# Fitting a nanobody to a Bifidobacterium thiamine-binding domain protein

The surface this nanobody covers is built from two helices, a short piece of strand and neighbouring loops, and it is rich in acidic side chains. It belongs to a thiamine-binding protein domain-containing protein from Bifidobacterium. Every structure and outcome here is computed, and none is measured.

Target sequence: MNESKQINRNAVRQEVPTDPETGKPYINTVAAVAIAPSGVGAELSEYVSQAVAVIRDSGLPNETNAMFTNIEGDLDDVLRVVRDATMKLAEQGYRTGVTLKLDIRPGFSGQLTEKSKLVDELLAE

Starting nanobody: QLQLVESGGGLVQAGGSMRLSCAASRNVYYSVVGWHRQAPGKQRELVAKIYGTDTDYADSVKGRFTISRDNTKNTVYLQMNSLKVEDTAVYYCAAYERVSRKYYWGQGTQVTVSS

Numbering runs sequentially along each chain, not by an antibody scheme. Swaps are always in the nanobody, and target residues are labelled as such. Each step is compared with the baseline, the best design so far, and its swaps are kept only if it becomes the new baseline.

At the start, the nanobody's CDR1 loop lies against the helices, while CDR2 and CDR3 both reach target D77 and the loop around target E21.

## The helices and the loop around target E21

Step 1. What follows from Y to R at position 29, Y to L at 30 and K to E at 49?

Result: Predicted affinity falls. R29 gains a salt bridge to target D84, but L30 no longer reaches target R80, and E49 loses the lysine's salt bridge and backbone hydrogen bond to target E21. Placing an acid near that glutamate may be costly, though no swap is isolated.

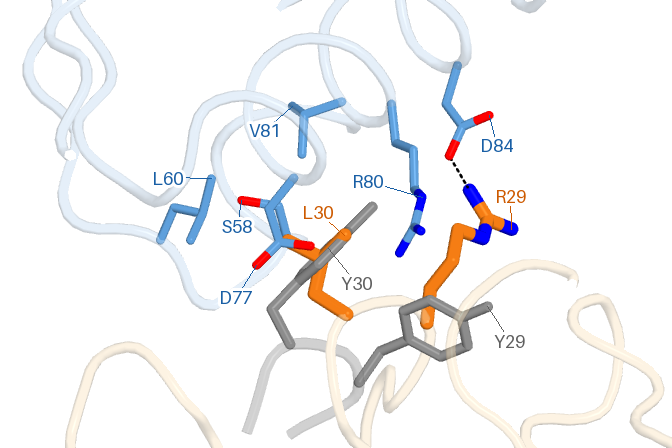
Y to L at 30 and Y to R at 29 near target R80, V81 and D84, with old side chains gray, new ones orange and target residues blue. The close-ups each come from a single predicted structure, whose polar contacts are dashed; some don't hold up in repeat predictions, and the text doesn't count them.

Step 2. How about Y to W at position 51 with Y to D at 103?

Result: This is a far poorer predicted binder. W51 still touches target T22 but lacks the tyrosine's hydrogen bond to target D77. D103 gives up both packing and a hydrogen bond with target E21. Either loss could matter.

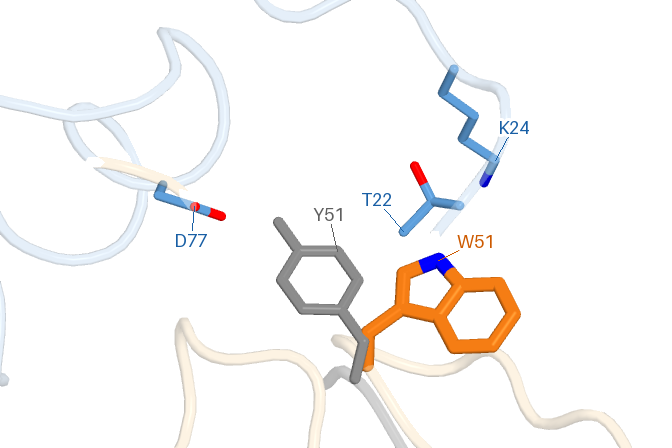
Y to W at 51, with target T22, K24 and D77.

Step 3. What does Y to H at position 30 do alone?

Result: The swap is predicted to strengthen binding and enters the baseline. Histidine lets go of target S58 and R80, stays against target L60, D77 and V81, and adds a hydrogen bond to that aspartate. The new bond plausibly outweighs the lost packing.

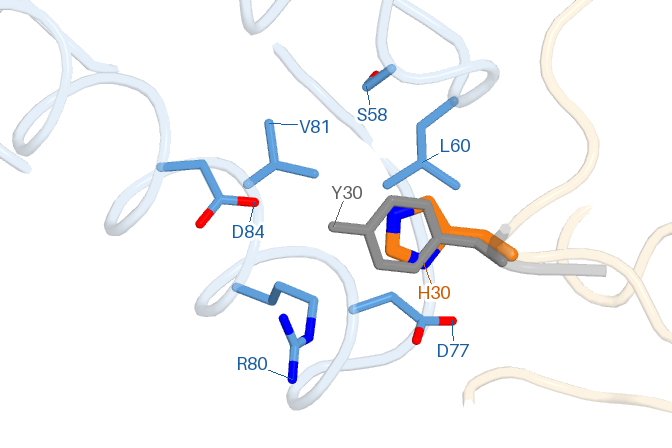
Y to H at 30, with target L60, D77 and V81.

## CDR2 and CDR3 around target D74 and D77

Step 4. What happens with H back to Y at position 30, G to Y at 52 and R to K at 98?

Result: The design scores above the baseline and replaces it. Where glycine has no lasting contact, Y52 hydrogen-bonds to target D77 and rests against target R80. The restored Y30 now bonds to target D84. K98 keeps salt bridges to target D74 and D77 but loses the one to target D19. Filling position 52 is a likely contributor, though the swaps come together.

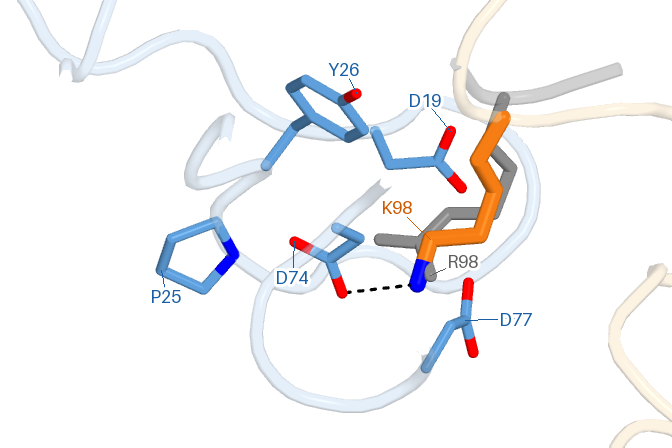
R to K at 98, with target D19, Y26, D74 and D77.

Step 5. What comes of S to M at position 31, V to I at 99 and S to N at 100?

Result: Predicted affinity is about unchanged, so the baseline stays. Positions 31 and 100 do not engage the target before or after. I99 trades target G73 for target Y26, apparently an even exchange.

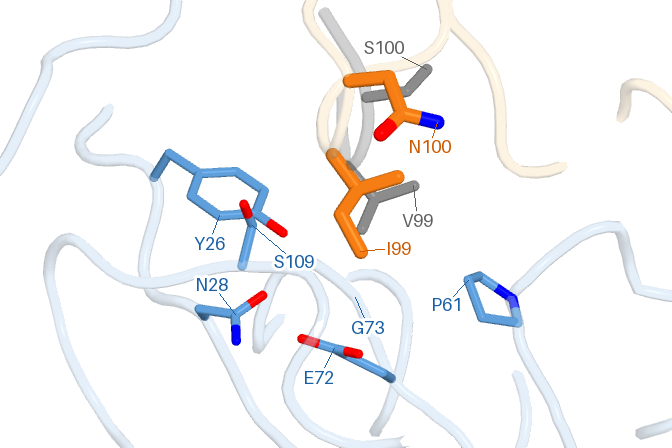
V to I at 99 and S to N at 100, with target Y26, P61 and E72.

Step 6. And Y to G at position 52, K to R at 98 and V to I at 99?

Result: The predicted effect is strongly negative. R98 regains the salt bridge to target D19 and I99 again touches target Y26, but G52 abandons target D77 and R80. Since isoleucine is tolerated in step 5 and arginine keeps the lysine's contacts, the missing tyrosine is the main suspect.

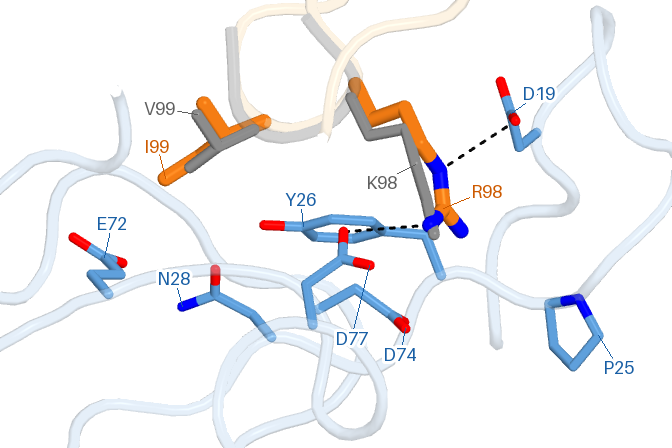
K to R at 98 and V to I at 99, with target D19, Y26, D74 and D77.

Step 7. What about T to E at position 53 with V to W at 99?

Result: Predicted affinity rises, and both swaps join the baseline. E53 forms a salt bridge with target R80, which threonine does not engage. The broad tryptophan ring lies along target G59, L60 and P61, whereas valine meets target P61, E72 and G73. Charge pairing and nonpolar packing could both contribute.

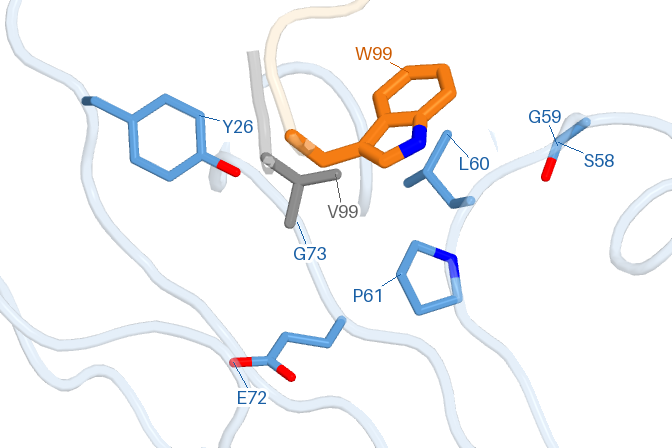
V to W at 99, with target G59, L60 and P61.

Step 8. How does this baseline take Y to G at position 52, K to R at 98 and W to I at 99?

Result: The variant scores far below it. Position 52 again loses target D77 and R80, and I99 leaves target G59 and L60 for other neighbours. Neither the R98 salt bridge to target D19 nor new CDR1 hydrogen bonds to the target backbone make up the difference.

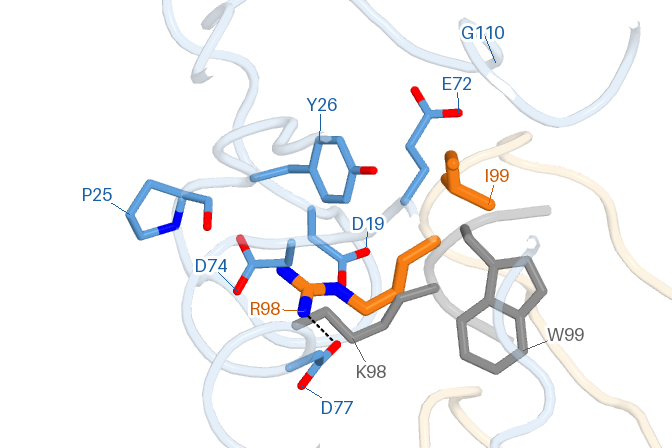
K to R at 98 and W to I at 99, with target D19, Y26, E72 and G110.

## Charged partners across the site

Step 9. What is the effect of Y to R at position 52 and Y to F at 96?

Result: The design scores about level with the baseline and is not kept. R52 replaces a hydrogen bond with salt bridges to target D76 and D77, but sits near the like charge of target R80, which may cancel the gain. F96 covers target P20 and E21 as tyrosine does.

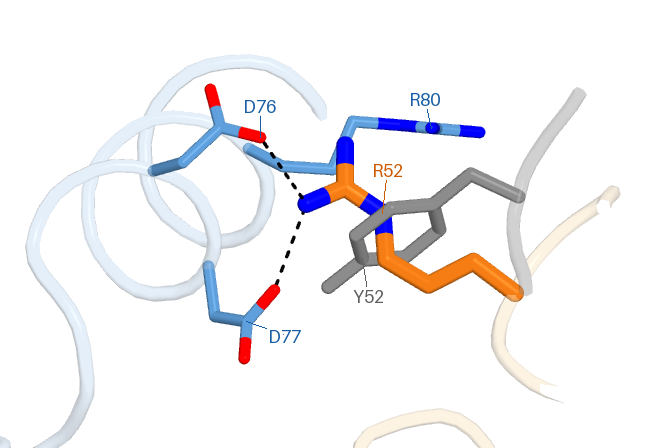
Y to R at 52, with target D76, D77 and R80.

Step 10. What does K to R at position 49 do alone?

Result: Predicted binding hardly moves, and K49 stays. Both side chains make a salt bridge and a backbone hydrogen bond with target E21, so either positive residue appears to serve.

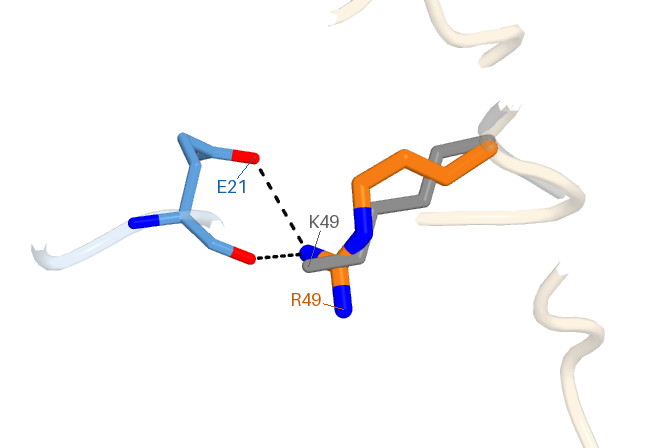
K to R at 49, with target E21.

Step 11. How about E to T at position 53 with K to R at 98?

Result: The predicted effect is roughly neutral, leaving the baseline in place. Position 53 loses its salt bridge to target R80 while position 98 gains one to target D19. The two may offset each other, or both may matter little.

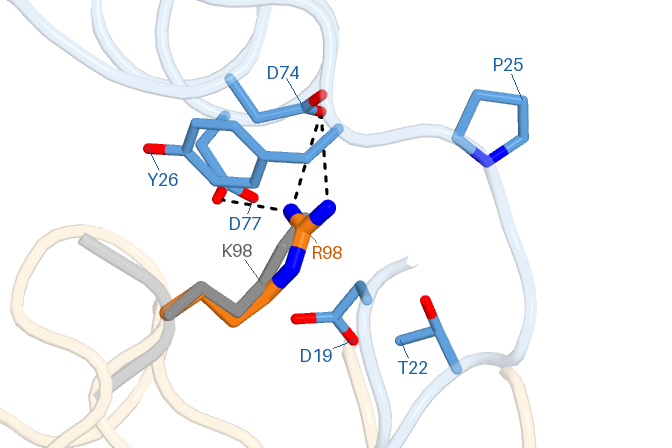
K to R at 98, with target D19, D74 and D77.

Step 12. What follows from N to K at position 27, Y to I at 51 and Y to K at 96?

Result: Predicted affinity falls sharply. K27 loses the hydrogen bond to the backbone of target D57, and I51 parts from target T22 and D77. K96 pairs with target E21, but the nanobody's K49 loses its own salt bridge there, suggesting that the added charge merely displaces an existing partner.

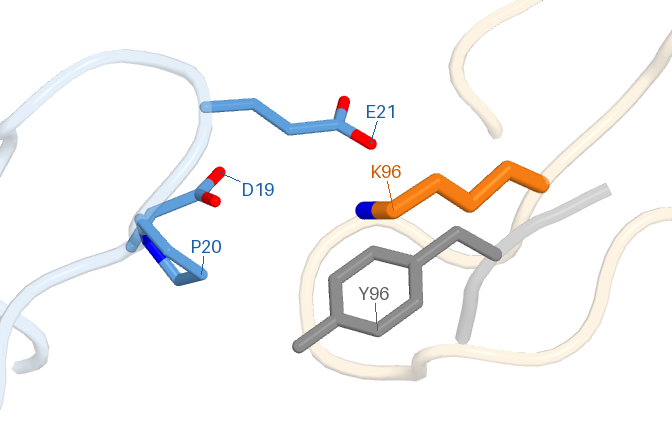
Y to K at 96, with target D19, P20 and E21.

## The tyrosines facing target D77 and R80

Step 13. What happens with Y to P at position 29, V to I at 32 and K to R at 98?

Result: These swaps are predicted to weaken binding. P29 touches target S58 but loses the tyrosine's hydrogen bond to target R80. I32 stays against target E21, and R98 adds a salt bridge to target D19. Contacts also shift in CDR2, which may add to the cost: Y52 bonds to target D84 instead of D77, and E53 loses its salt bridge.

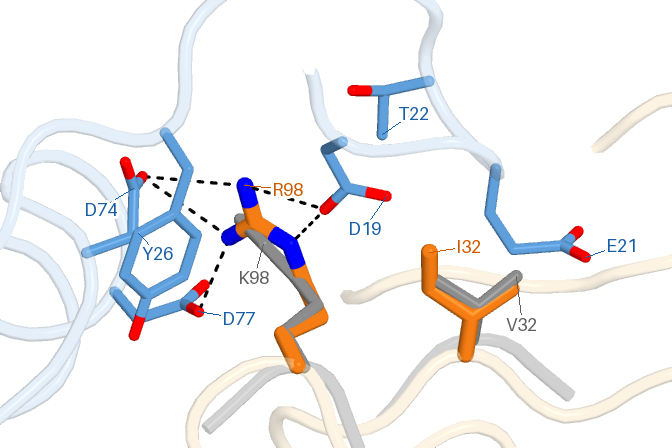
K to R at 98 and V to I at 32, with target D19, E21, D74 and D77.

Step 14. And Y to H at position 51 with Y to F at 52?

Result: The variant is a poorer predicted binder. H51 keeps the hydrogen bond to target D77 but no longer touches target T22. F52 lies against target D77 and R80, with no hydroxyl to bond to the aspartate. Each ring seems to do only part of a tyrosine's job.

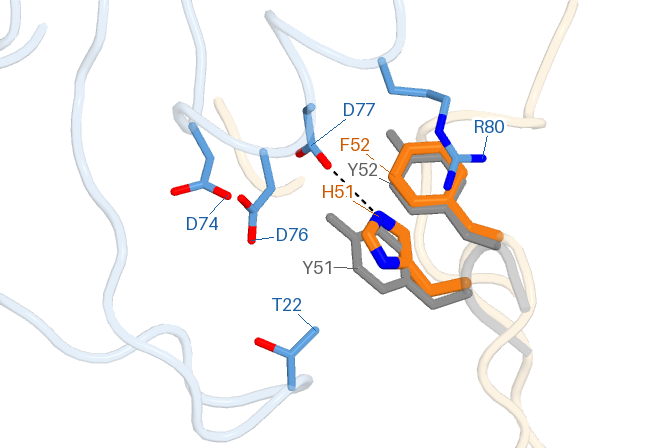
Y to H at 51 and Y to F at 52, with target T22, D77 and R80.

Step 15. What comes of Y to D at position 29, Y to K at 30 and Y to H at 103?

Result: The design scores far below the baseline. D29 loses the hydrogen bond to target R80, and K30 loses target S58, R80 and D84. H103 still bonds to target E21 but no longer packs against it. Neither new charge finds a salt bridge, so little appears to repay these losses.

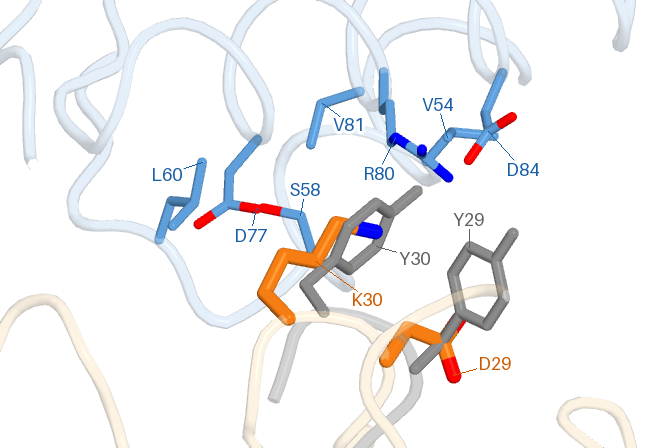
Y to K at 30 and Y to D at 29, with target S58, R80 and D84.

Step 16. What about Y to F at positions 51 and 52, with W to P at 99?

Result: Binding is predicted to weaken greatly. The phenylalanines still touch target T22 and R80, but both hydrogen bonds to target D77 vanish. In step 14 one survives and the drop is smaller, which suggests that these bonds matter. P99 also loses target G59 and may share the blame.

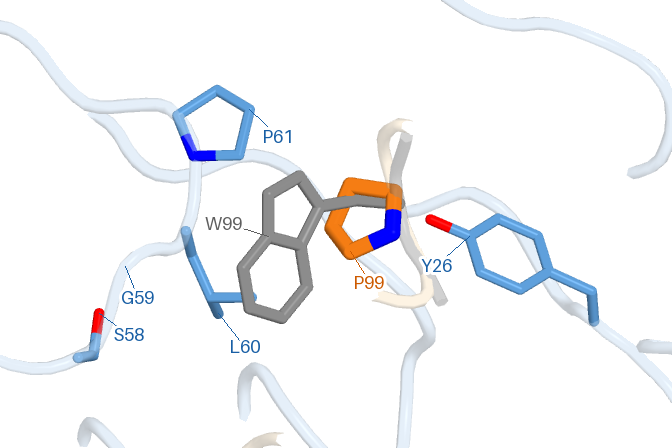
W to P at 99, with target G59, L60 and P61.

## The whole interface

The best design is the baseline from step 7, a far better predicted binder than the start, with a confidently modelled interface. It carries G to Y at position 52, T to E at 53, R to K at 98 and V to W at 99.

Final nanobody: QLQLVESGGGLVQAGGSMRLSCAASRNVYYSVVGWHRQAPGKQRELVAKIYYEDTDYADSVKGRFTISRDNTKNTVYLQMNSLKVEDTAVYYCAAYEKWSRKYYWGQGTQVTVSS

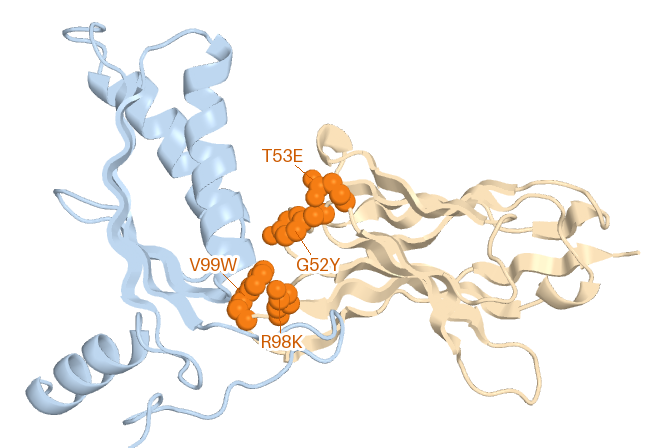
The final complex, with the target pale blue, the nanobody pale orange and side chains that differ from the start as orange spheres.

The predictions favor a binder that surrounds target D77 with hydrogen-bond donors and positive charge: tyrosine at 51, tyrosine or arginine at 52, and lysine or arginine at 98, which also pairs with target D74. Around target E21, they favor lysine or arginine at 49, an aromatic ring at 96 and tyrosine at 103.

Against the helices, they favor tyrosine at 29 and a ring that can hydrogen-bond at 30, either tyrosine or histidine. Glutamate at 53 and tryptophan at 99 are favored as a pair, although threonine at 53 does about as well alongside arginine at 98.

The changes to avoid, all judged from combined swaps, are returning 52 to glycine, removing the donors at 51 and 52, and placing acids at 49 or 103. Acidic as this surface is, extra positive charge brings no predicted gain in the combinations tried.